Q: The target is ethanolamine kinase from Gnathostomata: MIEGERAQGVSELDFSMYPPKELQLEWLKSYLEVFKECSGCEPMVTDLEVLKLYVQVNKFALASHFSWGLWAVLQARYSTIDFDFLRYASERFKQYFKMKDEILALQLPS

The starting binder is a nanobody, numbered sequentially along its chain: QVQLVESGGGLVQAGGSLRLSCAASGSSISYDPIGWYRQAPGKQRELVAAIFGYLGTNYADSVKGRFTLSRDNAKNTVYLQMNSLKPEDTAVYYCNVMRNLGYWGQGTQVTVSS

Predicted starting complex, target first:
Amino acid sequence: MIEGERAQGVSELDFSMYPPKELQLEWLKSYLEVFKECSGCEPMVTDLEVLKLYVQVNKFALASHFSWGLWAVLQARYSTIDFDFLRYASERFKQYFKMKDEILALQLPS
Amino acid sequence: QVQLVESGGGLVQAGGSLRLSCAASGSSISYDPIGWYRQAPGKQRELVAAIFGYLGTNYADSVKGRFTLSRDNAKNTVYLQMNSLKPEDTAVYYCNVMRNLGYWGQGTQVTVSS
């Protein structure tokens, strides 16, 4: 008799909550407006500033998937925490490669 | 770096409950390993609970069955529900990303009176 095979497994990480470009640009514009007000600068935010931040944020997000994947591989070898770190690493690397070509094609506007 | 702010601490009698919040500003923490740690006077900081995105959680033996992690992605917040509190749970509680443990916030004080 096979026990435990019918237990519901942990689902994959759900990356569908990552916002689309238009929503990101709206959020980033609002962030920059608040940042400039808090820094004593003029609150006017240009499209160029928003696009530069959009490129940087998305490249950082891509790098973060890779970095957390590497961290998790190390945890799988050395950590005493009872958790499937290799599965976690696999999910972060999978997302990294899924989005890599699109994000690396982004260019800082001149 | 994601900035995390702890809140929800307070004074409670033994057997009571508190819910701590770990709110992130900026980037989403839906995927990132987040840990709750505590430090009692004269003791080293210890991990009490960890959430690894939605792939799972881990709890210290001393809190299993009493503490529960949850996440509200819309608020970019991780919660630690603490039930059946004991005086031994008295500590400053911190949340942090599990990759970089060199930087800590002010934490939130939890005091459990007998």

A: All structures and binding effects here are computed estimates that experiments would have to confirm.

Q: How would V97F with R99M, in CDR3, change engagement with the target?

A: They strengthen predicted engagement. Binder Phe97 rests against target Trp68, as valine did. Met99 gives up arginine's hydrogen bond to target Ser67 but packs against that serine, Trp68 and Trp71. Nonpolar bulk plausibly suits these tryptophans, though neither swap can be credited alone. This mutant becomes the parent.

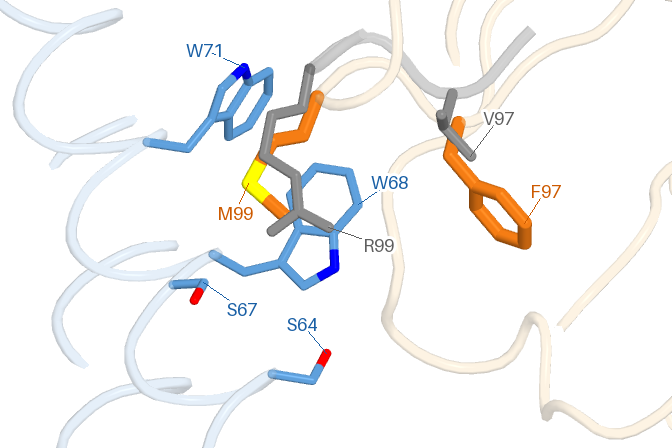
V97F and R99M beside target Ser67, Trp68 and Trp71, with old side chains gray, new ones orange and target residues blue. Only one of the repeated predictions is pictured each time, with dashes for its possible hydrogen bonds; the text follows the consensus of the predictions, so the two can differ.

Q: Is binding preserved, improved or reduced following F52L, in CDR2?

A: Sharply reduced, in the prediction. The parent's Phe52 lies against target Phe83 and Phe85, whereas the leucine mutant has no reliable placement. This aromatic cluster probably needs a flat ring.

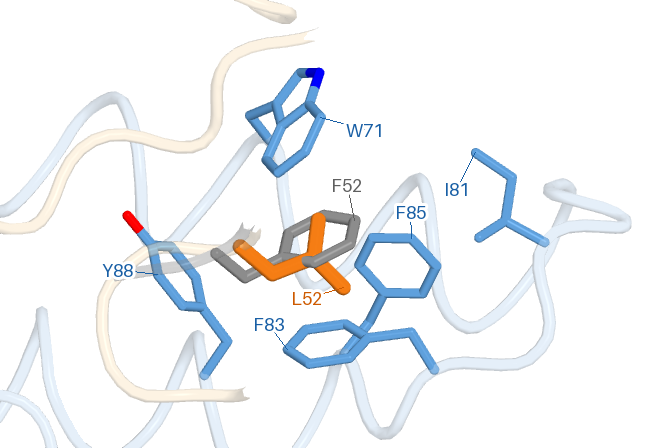
F52L overlaid on the parent's pose, near target Phe83 and Phe85.

Q: Does binding rise after Y54H with G56I, also in CDR2?

A: No, predicted binding falls steeply. Binder Tyr54 leans on target Asp14, and Gly56 just grazes target Phe83. The mutant's position is too uncertain to say which swap is responsible.

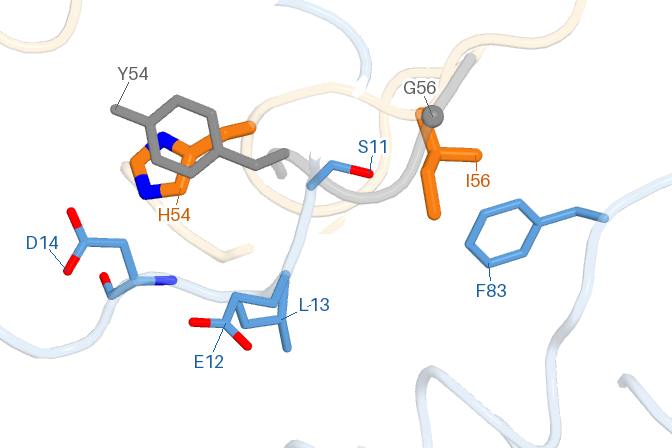
Y54H and G56I overlaid on the parent's pose, near target Asp14 and Phe83.

Q: What does P33L, in CDR1, do to engagement?

A: It greatly weakens modelled engagement. Binder Pro33 nestles among target Trp68, Trp71 and Tyr88, and with leucine no convincing complex emerges. Proline's compact ring probably fits these aromatics while stiffening the loop.

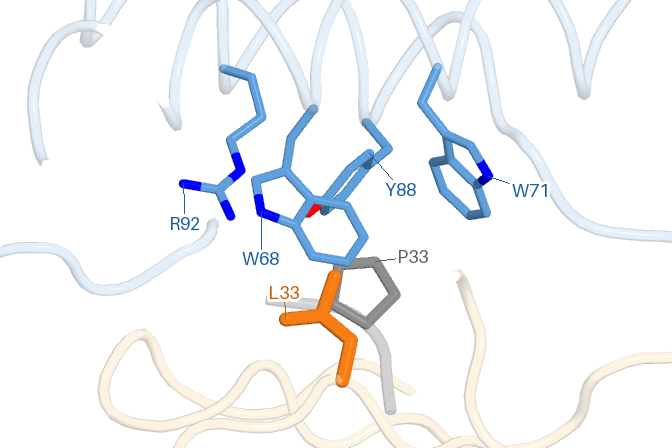
P33L beside target Trp68, Trp71 and Tyr88.

Q: How does binding fare with Y31W in CDR1 and N58R in CDR2?

A: It is predicted to be reduced. Binder Trp31 keeps tyrosine's packing against target Leu13, Phe15, His65 and Arg92, but its backbone no longer hydrogen-bonds to Arg92. Binder Arg58 retains asparagine's contacts with target Ile81 and Asp82 and adds Phe83. These modest differences do not clearly explain the decline.

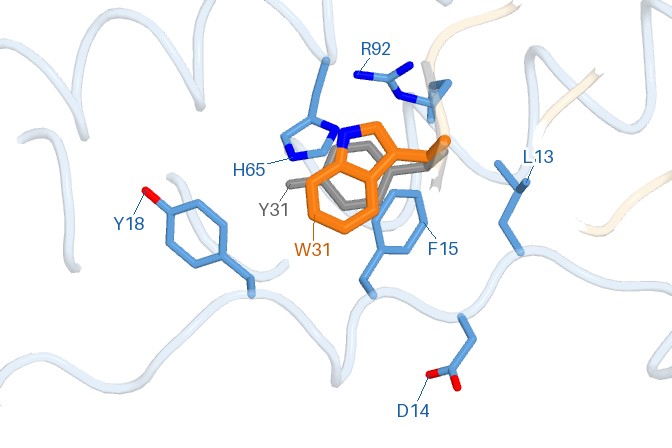
Y31W beside target Leu13, Phe15, His65 and Arg92.

Q: Does binding rise after Y54N?

A: Yes, the prediction has it rising. Where tyrosine only leaned on target Asp14, binder Asn54 hydrogen-bonds to the backbone of target Glu12 and Asp14 and packs against Leu13 and Asp14. A short amide seems well matched to this loop's backbone. The pose also shifts, bringing binder Ser30 against target Met17 and costing binder Tyr31 its backbone bond to target Arg92. This mutant is now the parent.

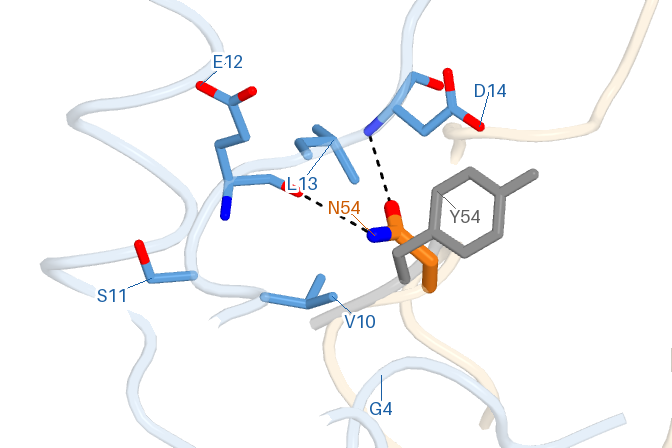
Y54N beside target Glu12, Leu13 and Asp14.

Q: How would L55Y with N58Q, in CDR2, change engagement?

A: They weaken computed engagement. Binder Leu55 sits against target Glu12, Leu13, Phe83 and Tyr88. Tyrosine keeps these, reaches Arg87 and Glu91, and hydrogen-bonds to Ser11's backbone. Binder Gln58 still touches target Ile81 and bonds to Asp82's backbone. The contacts leave the loss unexplained, and a wider footprint need not mean a better fit.

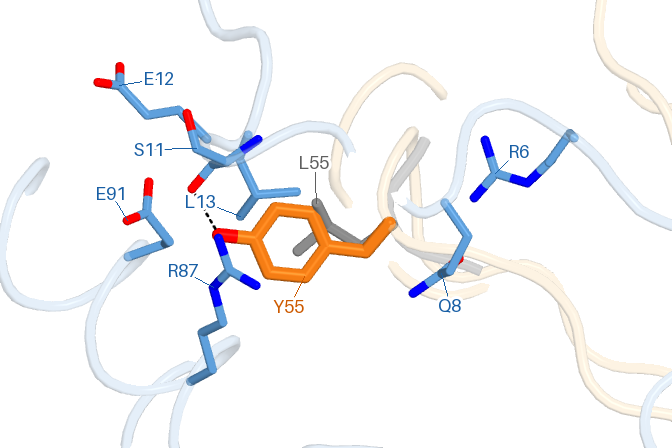
L55Y beside target Ser11, Glu12, Leu13, Arg87 and Glu91.

Q: Is binding preserved, improved or reduced following N54K with F97V?

A: Reduced, as modelled. Binder Lys54 forms a salt bridge with target Asp14 but loses asparagine's backbone hydrogen bonds and its contact with Leu13. Binder Val97 still meets target Trp68, with a smaller side chain. Either swap could be the cause, and the new charge pairing does not rescue the mutant.

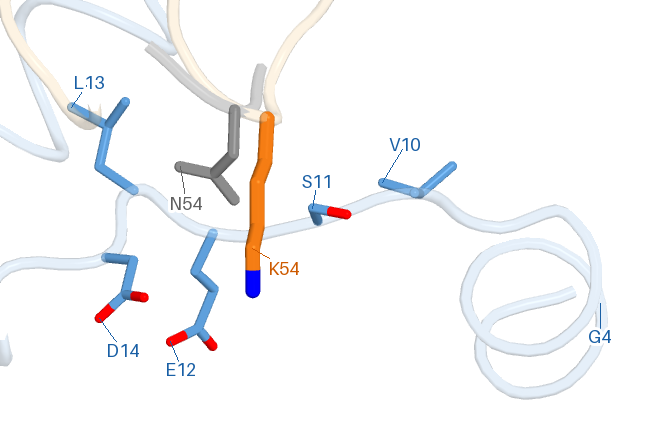
N54K beside target Glu12, Leu13 and Asp14.

Q: Does binding rise after L55R with G56A?

A: No, it is expected to fall sharply, and the mutant finds no dependable pose. A charge replaces the leucine lying against target Leu13, Phe83 and Tyr88, while a methyl group appears next door. This pair alone cannot separate the effects.

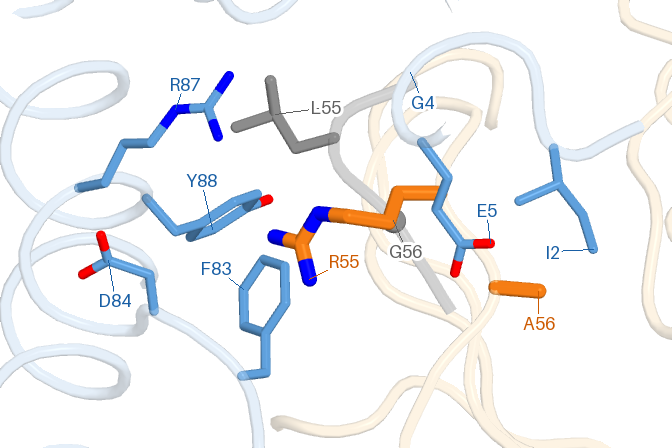
L55R and G56A overlaid on the parent's pose, near target Phe83, Arg87 and Tyr88.

Q: What would I51T, in CDR2, do to engagement?

A: It leaves predicted engagement about the same. Neither isoleucine nor threonine makes lasting contact with the target, which probably explains the tolerance. The parent keeps Ile51.

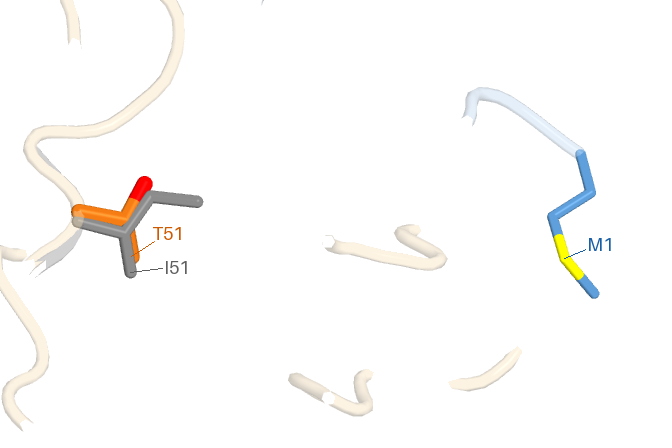
I51T with target Met1.

Q: How does binding fare with L55R alone?

A: It is heavily reduced in the prediction, with no trustworthy pose, so this swap is damaging by itself. Arginine's charged tip probably suits the greasy patch of target Leu13, Phe83 and Tyr88 poorly.

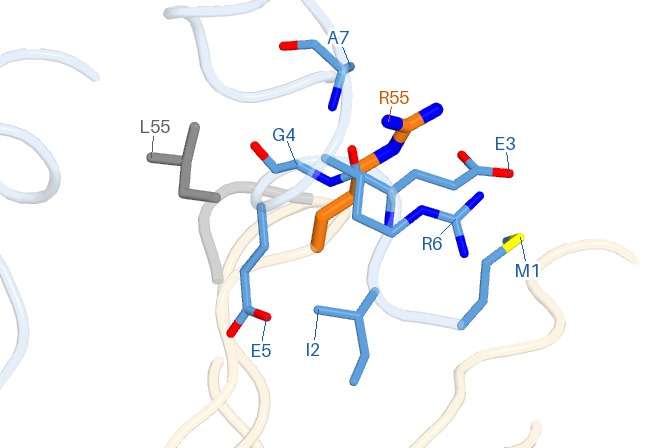
L55R overlaid on the parent's pose, near target residues Met1 through Ala7.

Q: Does binding rise after G56K?

A: No, computed binding drops a long way, and the mutant cannot be placed reliably. Binder Gly56 hardly contacts target Phe83, so lost packing is an unlikely cause. There may be no room for a side chain, or the loop may need glycine's backbone freedom.

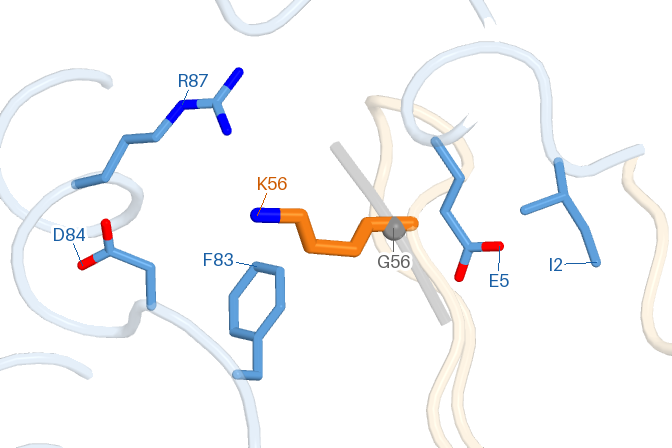
G56K overlaid on the parent's pose, near target Glu5, Phe83 and Arg87.

Q: How would P33I change engagement?

A: It weakens predicted engagement severely, leaving the pose unresolved. Isoleucine is nonpolar like leucine, so greasiness alone seems unable to replace proline against target Trp68, Trp71 and Tyr88.

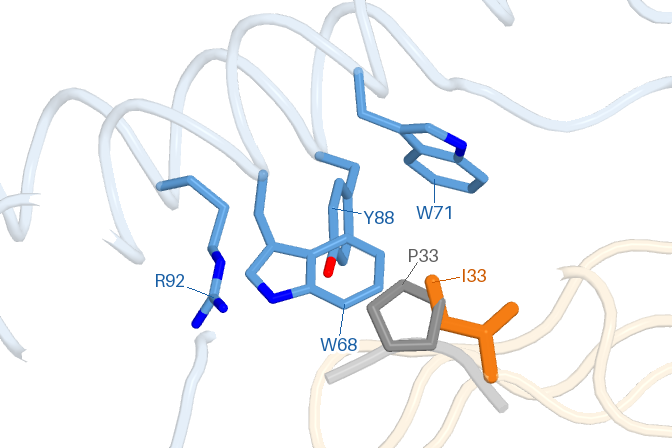
P33I beside target Trp68, Trp71 and Tyr88.

Q: Is binding preserved, improved or reduced following Y31N with L55N?

A: Greatly reduced, by prediction, with no clear docking position. In the parent, Tyr31 and Leu55 both touch target Leu13 and neighbouring aromatics. Small polar amides probably cover that surface poorly, though each swap's share is unknown.

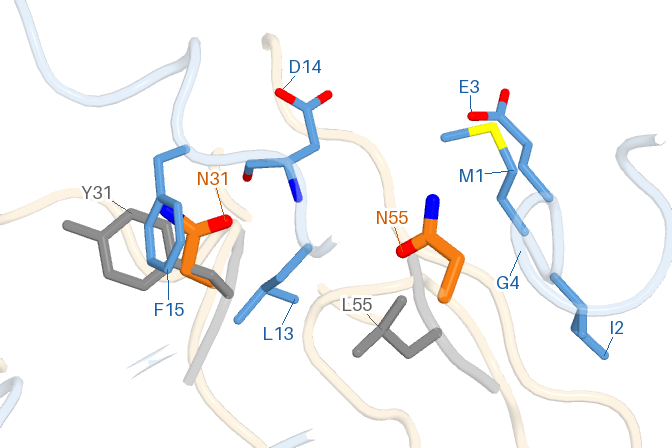
Y31N and L55N overlaid on the parent's pose, near target Leu13, Asp14 and Phe15.

Q: Does binding rise after G56A alone?

A: No, modelled binding falls steeply, and the pose is again uncertain. Even a methyl group is too much at this position near target Phe83, consistent with a very tight space or a turn requiring glycine.

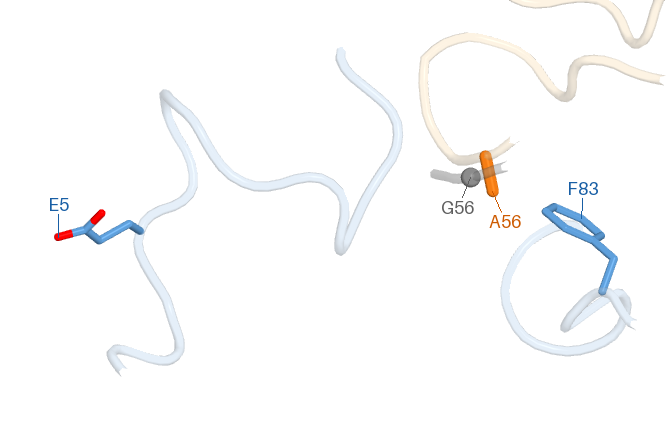
G56A near target Glu5 and Phe83.

Q: How would D32I, in CDR1, change engagement?

A: It greatly weakens predicted engagement. Binder Asp32 packs against and hydrogen-bonds to target Trp68, and forms a salt bridge with target Arg92. Isoleucine can make neither polar link. The pose moves and Ile32 has no persistent target contact, suggesting that aspartate anchors the binder.

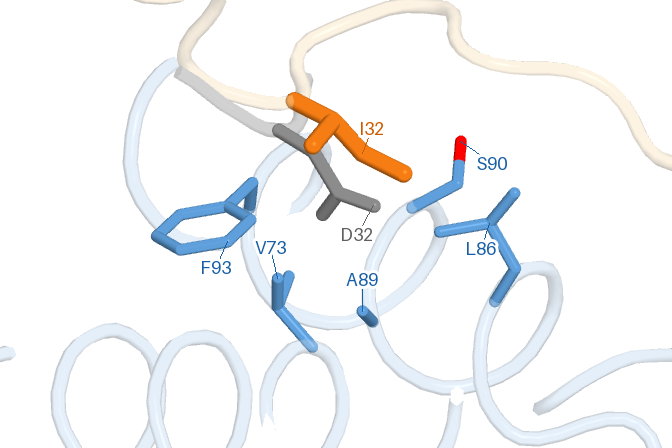
D32I with the parent overlaid on the new pose, near target Leu86, Ala89 and Phe93.

Q: Is binding preserved, improved or reduced following G56N?

A: Strongly reduced in the model, with no settled pose. Asparagine can often stand in for glycine in turns, yet near target Phe83 it fares as badly as alanine and lysine. Any side chain here may be a burden.

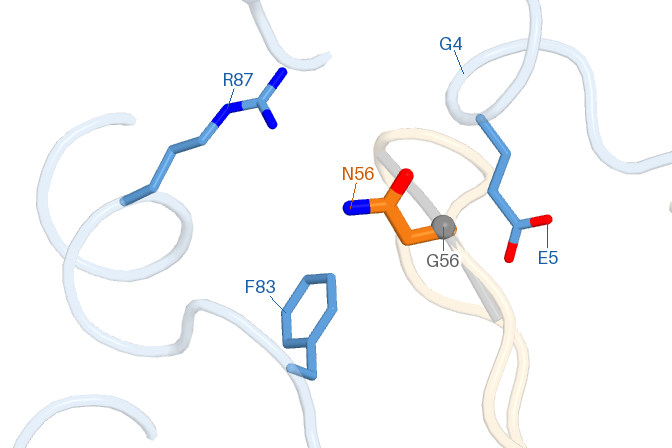
G56N overlaid on the parent's pose, near target Glu5, Phe83 and Arg87.

Q: Does binding rise after P33Y?

A: No, predicted binding falls sharply, and no credible pose remains. Tyrosine could in principle stack with target Trp68, Trp71 or Tyr88, but like leucine and isoleucine it is bulkier than proline and lacks its backbone constraint.

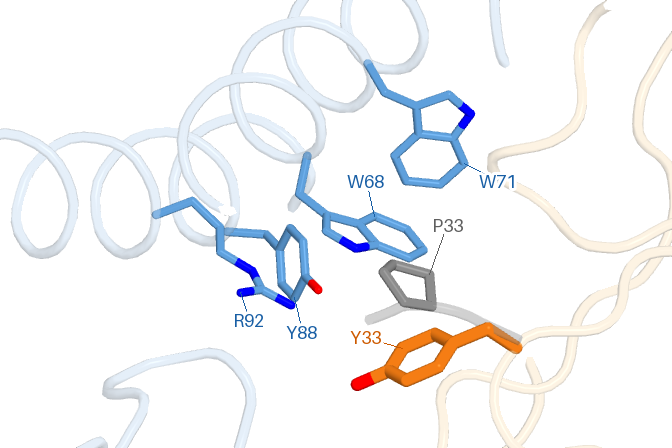
P33Y beside target Trp68, Trp71 and Tyr88.

Q: Which design comes out best overall?

A: The one carrying Y54N, V97F and R99M. Its predicted binding is far better than the starting binder's, although the modelled interface is only moderately certain.

Its sequence is: QVQLVESGGGLVQAGGSLRLSCAASGSSISYDPIGWYRQAPGKQRELVAAIFGNLGTNYADSVKGRFTLSRDNAKNTVYLQMNSLKPEDTAVYYCNFMMNLGYWGQGTQVTVSS

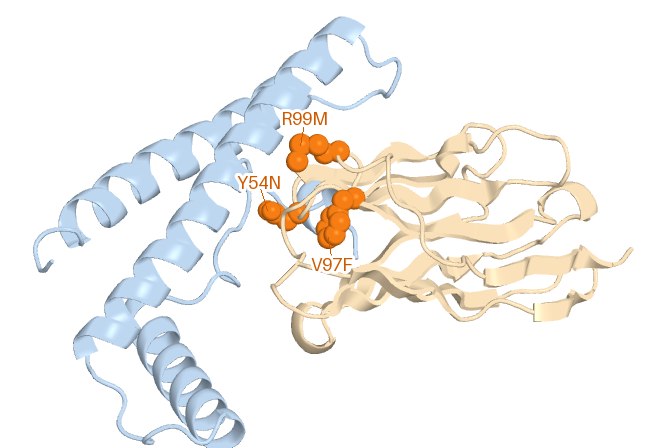
The final complex, with the target pale blue, the binder pale orange and the Y54N, V97F and R99M side chains as orange spheres.

Q: What does this target want from a binder?

A: The predictions favor close nonpolar packing on its aromatic residues, secured by well-placed polar links. Binder Pro33 fits among target Trp68, Trp71 and Tyr88, and the pairing of binder Phe97 and Met99 suits the same tryptophans. Binder Phe52 supplies a ring for target Phe83 and Phe85, while binder Leu55 and, less certainly, Tyr31 cover the surface around target Leu13. For polar links, they favor binder Asp32 facing target Trp68 and Arg92, and binder Asn54 along the backbone of target Glu12 and Asp14.

They argue against replacing binder Pro33 or Gly56, removing the ring at position 52, putting a positive charge at 55 or giving up the carboxylate at 32. Extra contacts from larger side chains do not by themselves improve predicted binding.